The target is ORF076, with the sequence: MPIMLYYLNSEPRGNNYEVHSEECEYLPSSSHREFLGAFYDCQEAVQKAKNLHPSFKIDGCFFCSRDCHQF

The starting design, a 90-residue minibinder, has the sequence: GRAALERAIEIMRKLPMPKGAKAKISEEDYKNFLKQAYAVVNNPNLSEAEFKKQARAIADYLLKMADLFLAGTSDPATRRELELVKRLLA

Computed backbone of the complex, before any changes:
């Protein structure tokens, strides 16, 4: 898996916050996303987001992080 | 190691983003990545295993960026620094 930067939406969509890779067509603007780090896959990005925000329901973006899309 | 990664980060931080590079990353996001990378190198609370994991990921992304910078620059001094970064992170 190529290494990419990942981000978390600053605002929830429904009940979920979603991770996006740097290449995502639906990547929120810089003021509406939180930088998570560089990761080889979305599973690592989701785990980082959960560590930072234990109370958030974290999902993968259906388009760029489909393997992590659950909700 | 830690010293090699820190030196590579400092080199990359001082280099301008080349014009015409096909990078999808914004300059703001790249600066944020470098800040996170520096914070990892200087974090005394990471276990050895966690540091090695995060450091490798940072190094791999820096290598991706070094290749991108090399594709976008003809300046010999800049190219020498980028080749040094690649050796430090190999």
């Amino acid at each position: 898996m190529p290494i990419m930067l990942y981000y978390l939406n600053s605002e929830p969509r429904g009940n979920n916050y979603e991770v996006h890779s740097e290449e995502c067509e639906y990547l929120p603007s810089s003021s509406h996303r939180e930088f998570l780090g560089a990761f080889y896959d979305c599973q690592e990005a989701v785990q980082k987001a959960k560590n930072l925000h234990p109370s958030f329901k974290i999902d993968g973006c259906f388009f760029c992080s489909r393997d992590c899309h659950q909700f | 190691g830690r010293a090699a990664l820190e030196r590579a980060i400092e080199i990359m931080r001082k280099l301008p983003m080349p014009k015409g590079a096909k990078a999808k990353i914004s300059e703001e996001d790249y600066k944020n990545f470098l800040k996170q990378a520096y914070a990892v190198v200087n974090n005394p609370n990471l276990s050895e295993a966690e540091f090695k994991k995060q450091a490798r990921a940072i190094a791999d992304y820096l290598l991706k960026m070094a290749d991108l910078f090399l594709a976008g620059t003809s300046d010999p001094a800049t190219r020498r620094e980028l080749e040094l970064v690649k050796r430090l992170l190999a």

All structures and binding outcomes described here are computed predictions rather than measurements.

The first design changes binder Lys24 to Arg, in helix 2, and the predicted result is a neutral change. Lys24 rests against target Glu23, whereas the arginine finds no lasting partner, which suggests that this contact contributes little. The starting sequence remains the incumbent, the best design so far and the one from which the next is made.

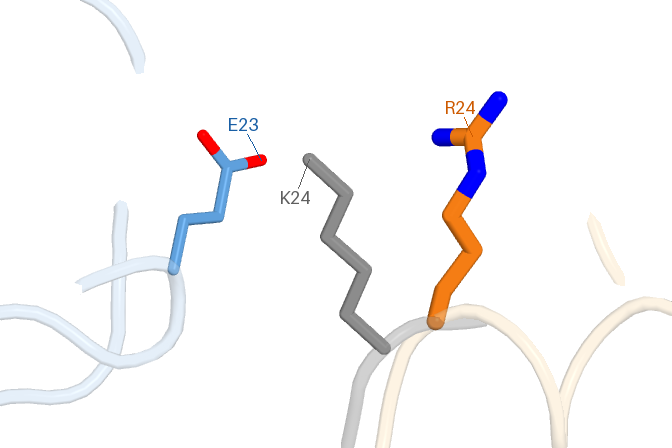
Lys24 to Arg beside target Glu23, with the old side chain in gray, the new one in orange and target residues in blue. These views use one predicted model apiece and draw its polar contacts as dashes; some don't hold up in repeat predictions, and the text doesn't count them.

Introduced into helix 2 of the binder, Asp29 to Ile gives a predicted affinity that is severely compromised. Asp29 lies against target Tyr7, hydrogen bonds to it and forms a salt bridge with target Arg33. The variant cannot be placed reliably on the target. Isoleucine can make neither polar interaction, and in this background there may be nothing to compensate.

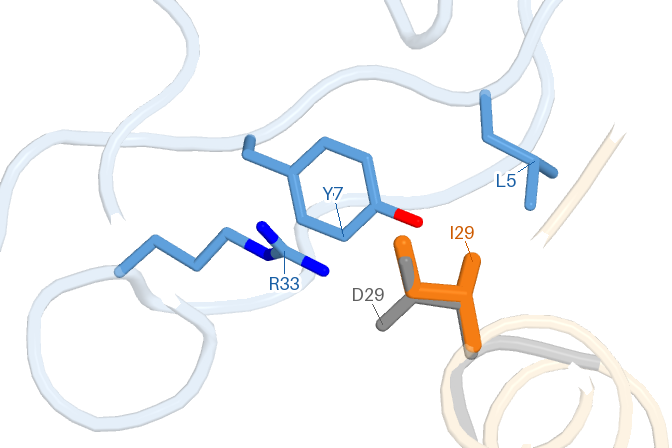
Asp29 to Ile, overlaid on the earlier pose, with target Leu5, Tyr7 and Arg33.

Together, the binder replacements Ser26 to Asp, Phe33 to Leu and Asp60 to Glu amount to a predicted loss for binding. In the incumbent, Ser26 only grazes target Arg33, while Phe33 covers target Leu5, Phe35 and Ala38. Asp60, in helix 3, touches target Ile3 and Tyr40 and hydrogen bonds to the latter. The new binding geometry is uncertain, and this design alone cannot apportion the loss.

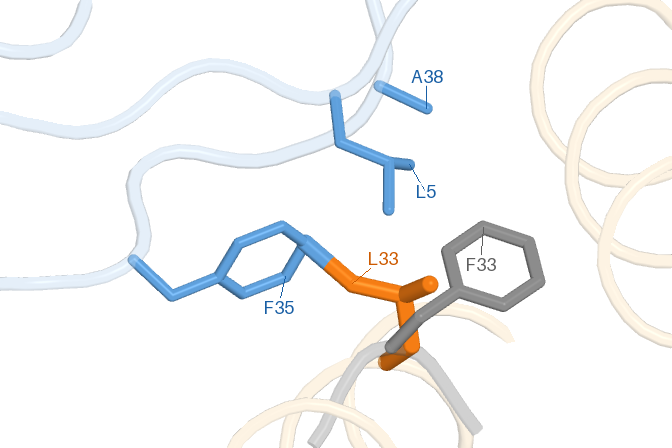
Phe33 to Leu with target Leu5, Phe35 and Ala38.

With Lys53 to Glu, Ala57 to Lys and Asp60 to Glu, all in binder helix 3, the complex is predicted to form less readily. Lys53 has no persistent partner, but Ala57 and Asp60 both sit against target Tyr40. Longer, charged side chains might fit poorly there, although no dependable pose emerges to test the idea.

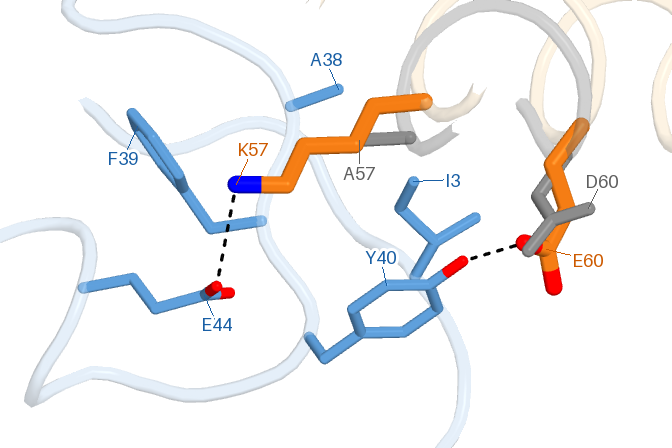
Ala57 to Lys and Asp60 to Glu with target Ile3, Ala38, Phe39, Tyr40 and Glu44.

Given binder Asp60 to Glu alone, binding is expected to be diminished. The variant's placement is unresolved. Glutamate keeps the charge but adds a methylene group, so the shorter aspartate probably fits better beside target Ile3 and Tyr40. This replacement may account for some of the loss in the two preceding designs.

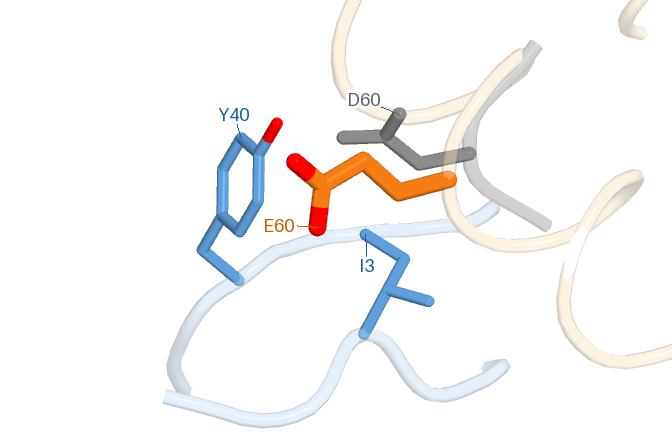
Asp60 to Glu with target Ile3 and Tyr40.

The affinity of the Asn32 to Asp variant, altered in binder helix 2, is estimated to be higher than that of the incumbent. Both side chains lie against target Phe35, so the local contact does not explain the gain. Elsewhere, binder Ile25 now reaches target Glu22 and binder Tyr61 reaches target Met4, suggesting a small shift in seating. The added negative charge may also suit nearby target Arg33. This design becomes the incumbent.

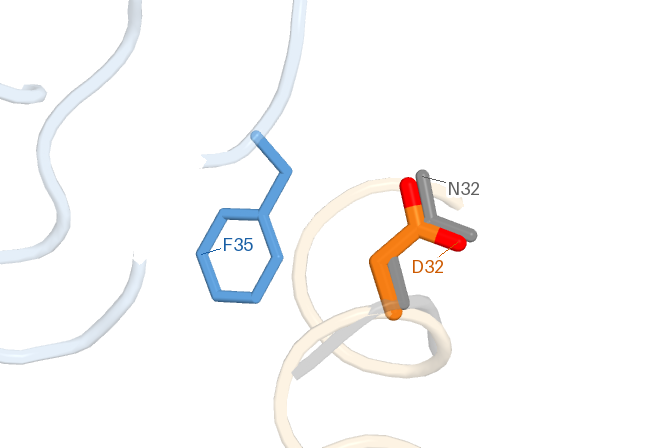
Asn32 to Asp with target Phe35.

For binder Ile25 to Arg, Asp29 to Thr and Ala57 to Val combined, the prediction is a large improvement. Ile25 touches target Leu5 and Glu22; the arginine instead hydrogen bonds to the backbone of target Glu22 and Cys24 and lies along target Leu27. Its long chain and guanidinium group are well suited to reaching exposed loop carbonyls. Thr29 stays against target Tyr7 but gives up the aspartate's hydrogen bond and salt bridge. The larger Val57 contacts target Ala38 as well as Tyr40.

Neighboring binder residues take over the polar roles: Glu28 pairs with target Arg33, and Asp32 touches and hydrogen bonds to target Tyr7. Binder Phe33 loses contact with target Phe35, and binder Gln36 loses its hydrogen bond to the backbone of target Leu36. No single replacement can be credited, and all three pass into the new incumbent.

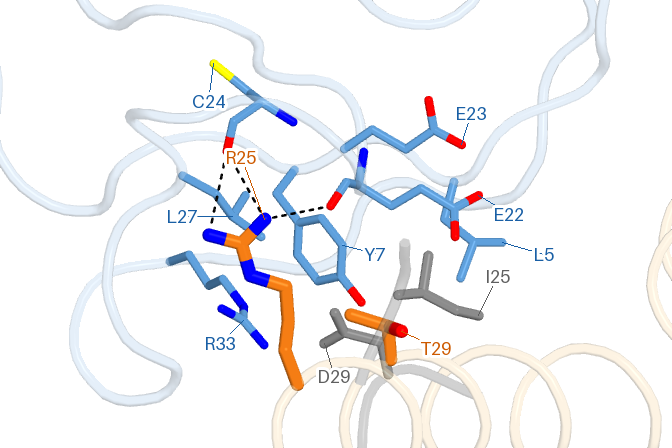
Ile25 to Arg and Asp29 to Thr, with the old binder overlaid on the new pose, beside target Leu5, Tyr7, Glu22, Glu23, Cys24, Leu27 and Arg33.

Introduced together into the binder, Arg25 to Glu, Glu28 to Met and Tyr61 to Phe give a modelled affinity that is greatly reduced. The variant has no well-defined position on the target. Glu25 cannot donate the arginine's hydrogen bonds, Met28 cannot form a salt bridge with target Arg33, and Phe61 lacks the hydroxyl that bonds to target Glu22. Any of these could contribute.

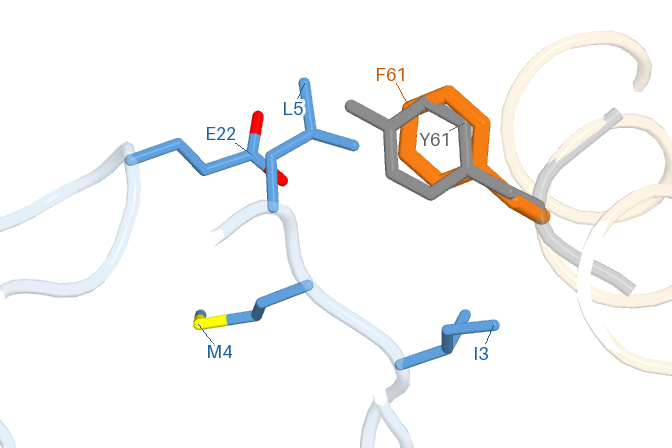
Tyr61 to Phe, overlaid on the earlier pose, with target Ile3, Met4, Leu5 and Glu22.

Binder Lys31 to Asp, in helix 2, registers as a predicted gain for binding. Neither side chain makes sustained contact with the target, so the contacts offer no explanation. An indirect electrostatic effect of the charge reversal is possible. Asp31 is carried forward in the new incumbent.

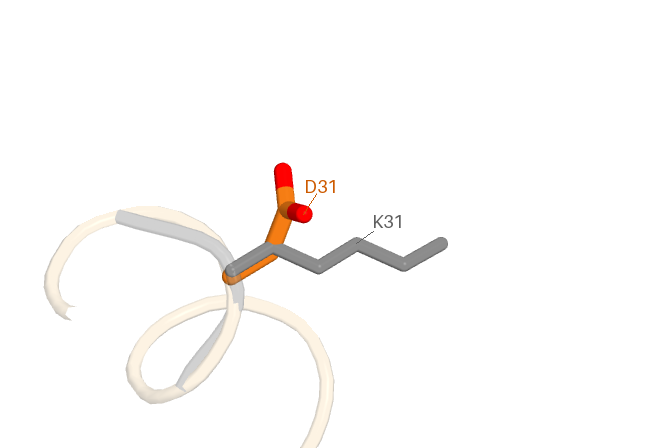
Lys31 to Asp, with no target residue near enough to be drawn.

On reverting binder Asp32 to Asn, the complex is predicted to form far less readily. Asp32 now hydrogen bonds to target Tyr7 and lies against both Tyr7 and Phe35, and the revertant cannot be positioned with confidence. The two side chains are nearly the same size, which points to the carboxylate, a stronger hydrogen bond acceptor than the amide, as important.

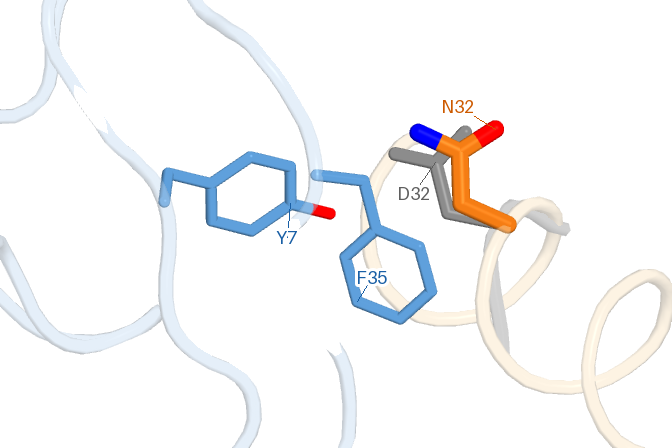
Asp32 to Asn, overlaid on the earlier pose, with target Tyr7 and Phe35.

Given binder Asp32 to Glu, binding is expected to be sharply diminished. Glutamate keeps the hydrogen bond to target Tyr7 and the contact with Phe35, and it adds a salt bridge with target Arg33. However, it no longer lies against Tyr7, and hydrogen bonds to the target backbone disappear, from binder Arg25 to Glu22 and from binder Gln36 to Ala38. The extra length may displace helix 2, costing more than the salt bridge returns.

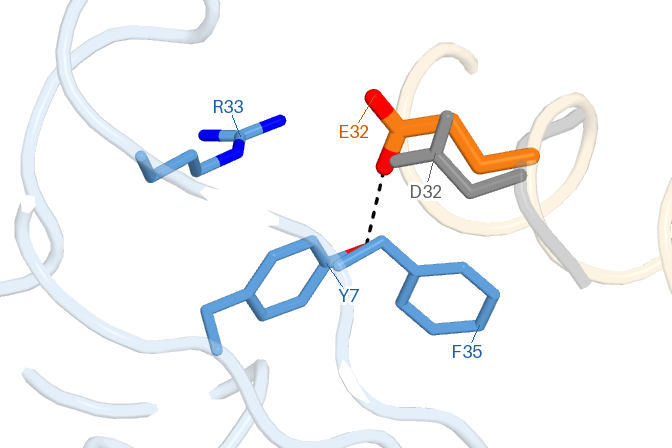
Asp32 to Glu with target Tyr7, Arg33 and Phe35.

The affinity of the binder's Glu28 to Gln variant is estimated to be far below that of the incumbent. Glu28 forms a salt bridge with target Arg33, and the variant's contacts cannot be established. Because glutamine preserves the length but removes the charge, the ion pair is the likely requirement.

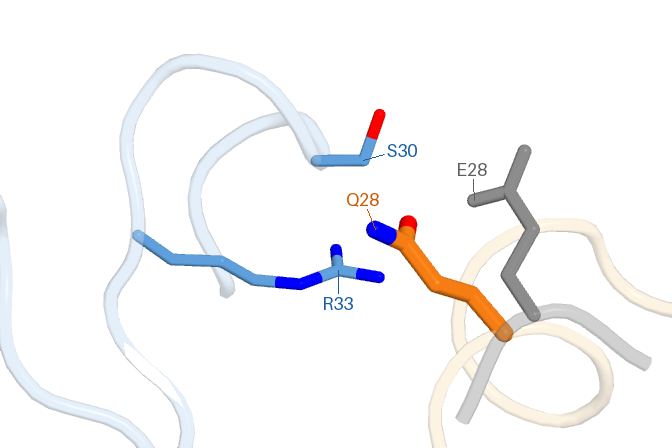
Glu28 to Gln, overlaid on the earlier pose, with target Ser30 and Arg33.

For binder Phe33 to Leu, now made alone, the prediction is a major setback. Phe33 rests on target Leu5 in the incumbent, and no trustworthy arrangement is found for the variant. Leucine is also hydrophobic, but it may be too small to replace the ring against the target's strand or to support the binder's own helix packing.

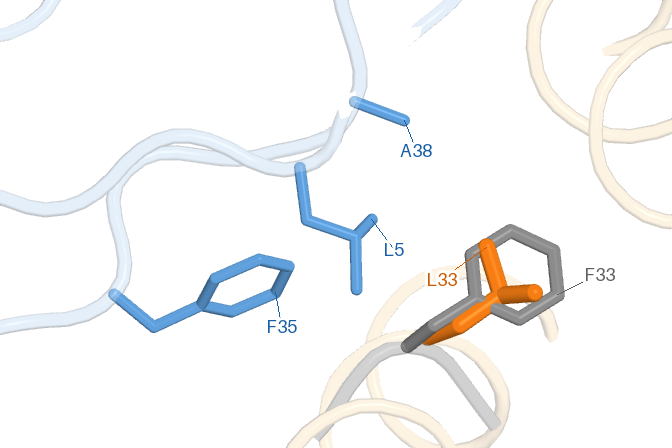
Phe33 to Leu with target Leu5, Phe35 and Ala38.

Introduced into the binder, Glu28 to Lys gives a predicted affinity that is badly compromised. The binding mode is uncertain, but lysine would bring a positive charge toward target Arg33 in place of a salt bridge. Together with the glutamine result, this supports a need for an acid here.

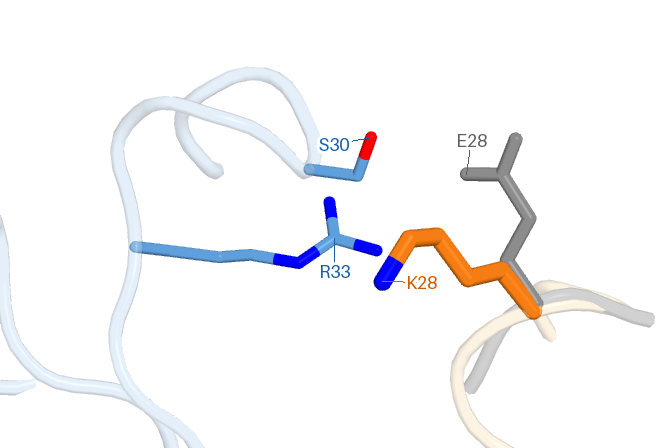
Glu28 to Lys, overlaid on the earlier pose, with target Ser30 and Arg33.

Binder Arg25 to His represents a large predicted loss for binding. The variant does not settle into a clear pose. Histidine is shorter and mostly uncharged, and it probably cannot reach the backbone of both target Glu22 and Cys24 while lying along Leu27, as arginine does.

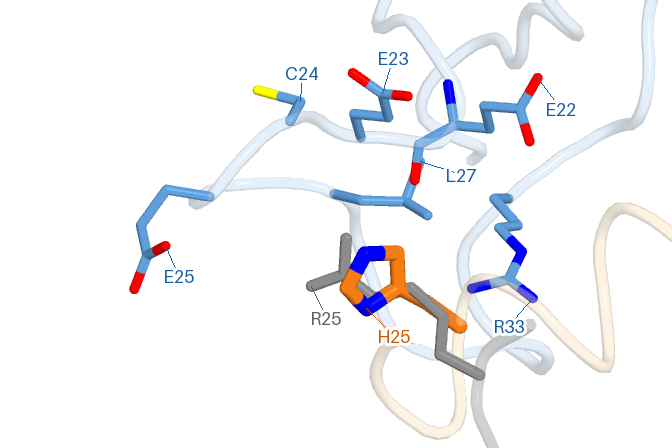
Arg25 to His, overlaid on the earlier pose, with target Glu22, Glu23, Cys24, Glu25, Leu27 and Arg33.

With binder Asp32 to Trp, the complex is predicted to form much less readily. Although target Tyr7 and Phe35 offer aromatic neighbors, no credible bound arrangement results. The indole removes the carboxylate and adds considerable bulk. Taken with asparagine and glutamate, this suggests that the site selects for both negative charge and short length.

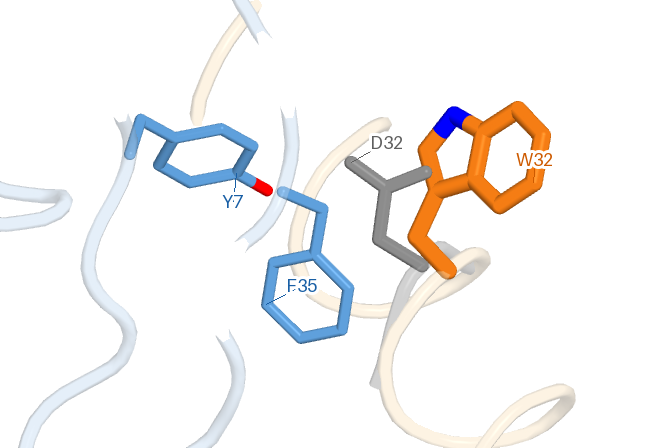
Asp32 to Trp, overlaid on the earlier pose, with target Tyr7 and Phe35.

Given Val57 to Leu, Asp60 to Glu and Lys64 to Gln in binder helix 3, binding is expected to be diminished. Leu57 keeps target Tyr40 but exchanges Ala38 for Phe39. Glu60 retains the hydrogen bond to target Tyr40 and also touches Ile3. Gln64 preserves the lysine's hydrogen bond to the backbone of target Ile3 and adds contact with Pro2 and Ile3.

On helix 2, binder Glu28 gains a hydrogen bond to target Ser30. Binder Arg25 leaves target Leu27 and the backbone of Glu22 and Cys24, forming salt bridges with Glu22 and Glu23 instead. As with Glu32, new salt bridges accompany a poorer prediction, perhaps because backbone hydrogen bonds are sacrificed. The three replacements are not separated here, although Glu60 is also unfavorable alone in the starting sequence.

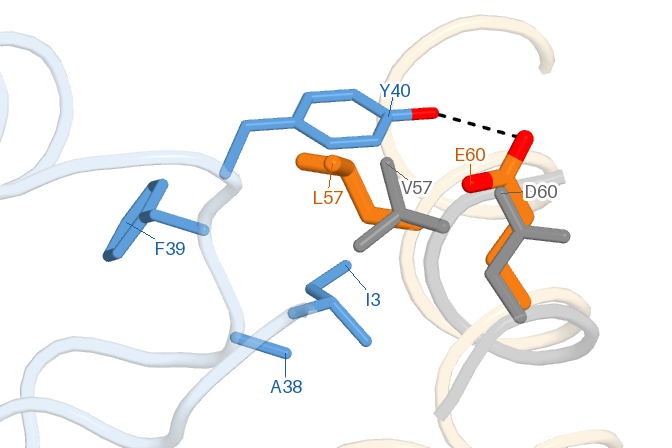
Val57 to Leu and Asp60 to Glu with target Ile3, Ala38, Phe39 and Tyr40.

The affinity of the binder's Tyr61 to Asn variant is estimated to be much lower than that of the incumbent. Tyr61 extends from helix 3 across target Ile3, Met4, Leu5 and Glu22 and hydrogen bonds to Glu22. The variant's orientation is undetermined, but asparagine probably has too little surface and reach to fill either role.

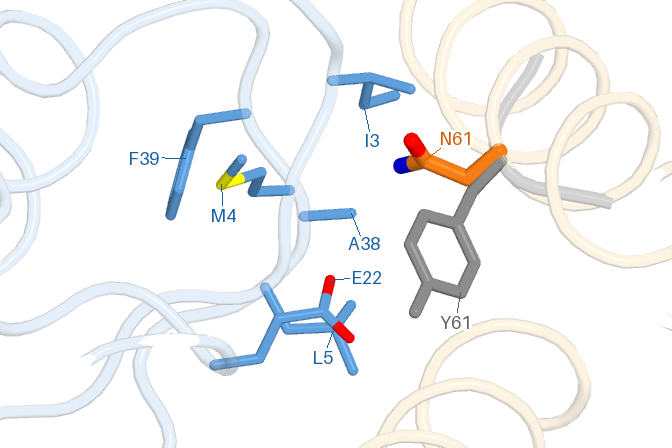
Tyr61 to Asn, overlaid on the earlier pose, with target Ile3, Met4, Leu5, Glu22, Ala38 and Phe39.

For binder Lys22 to Leu, Arg25 to Glu and Thr29 to Val combined, the prediction is a severe setback. Leucine cannot maintain the salt bridge from Lys22, in a binder loop, to target Glu25. Glutamate at binder position 25 would face an acidic target loop without the arginine's hydrogen bond donors, and valine removes the threonine hydroxyl near target Tyr7. With no reliable structure, the individual contributions remain unknown.

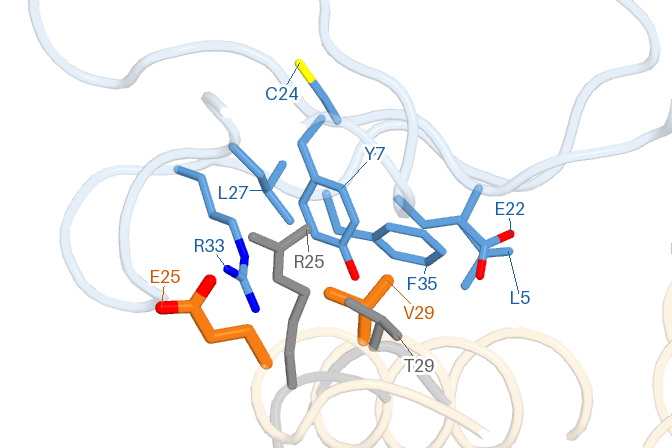
Thr29 to Val and Arg25 to Glu, overlaid on the earlier pose, with target Leu5, Tyr7, Glu22, Cys24, Leu27, Arg33 and Phe35.

The best design overall carries Ile25 to Arg, Asp29 to Thr, Lys31 to Asp, Asn32 to Asp and Ala57 to Val. It is predicted to bind far better than the starting design, and its interface is modelled with confidence.

Its sequence is: GRAALERAIEIMRKLPMPKGAKAKRSEETYDDFLKQAYAVVNNPNLSEAEFKKQARVIADYLLKMADLFLAGTSDPATRRELELVKRLLA

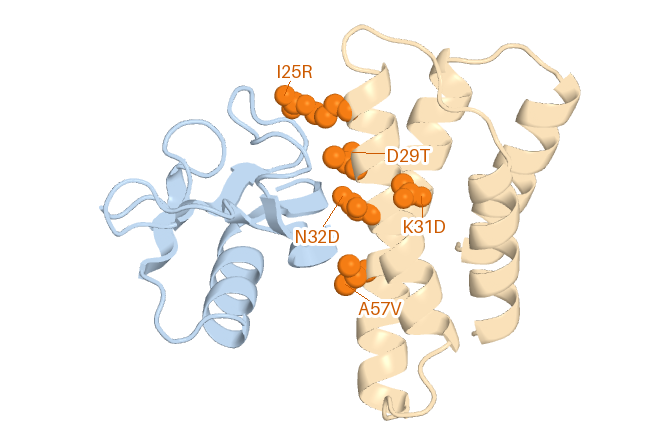
The whole final complex, with the target in pale blue, the binder in pale orange and side chains that differ from the start as orange spheres.

Against ORF076, the predictions favor a binder that combines hydrophobic cover of the strands with precisely placed polar groups. On helix 2, they favor arginine at position 25 for the backbone of target Glu22 and Cys24, an acid at 28 for target Arg33, and aspartate specifically at 32 for target Tyr7 and Phe35. Phenylalanine is preferred at 33, over target Leu5, and aspartate at 31 helps without a direct contact. On helix 3, they favor tyrosine at 61, spanning target Ile3 to Leu5 and bonding to Glu22, and the short Asp60 beside target Tyr40.

Binder Thr29 against target Tyr7 and Val57 against target Ala38 and Tyr40 are supported only in combination with Arg25. Binder Lys22 pairs with target Glu25, and Gln36 and Lys64 bond to the target backbone, but none of these is tested alone. The predictions disfavor shrinking the aromatic residues at 33 and 61, removing the charge at 28 or 32, lengthening the aspartates at 32 and 60, and trading the backbone hydrogen bonds of Arg25 for additional salt bridges.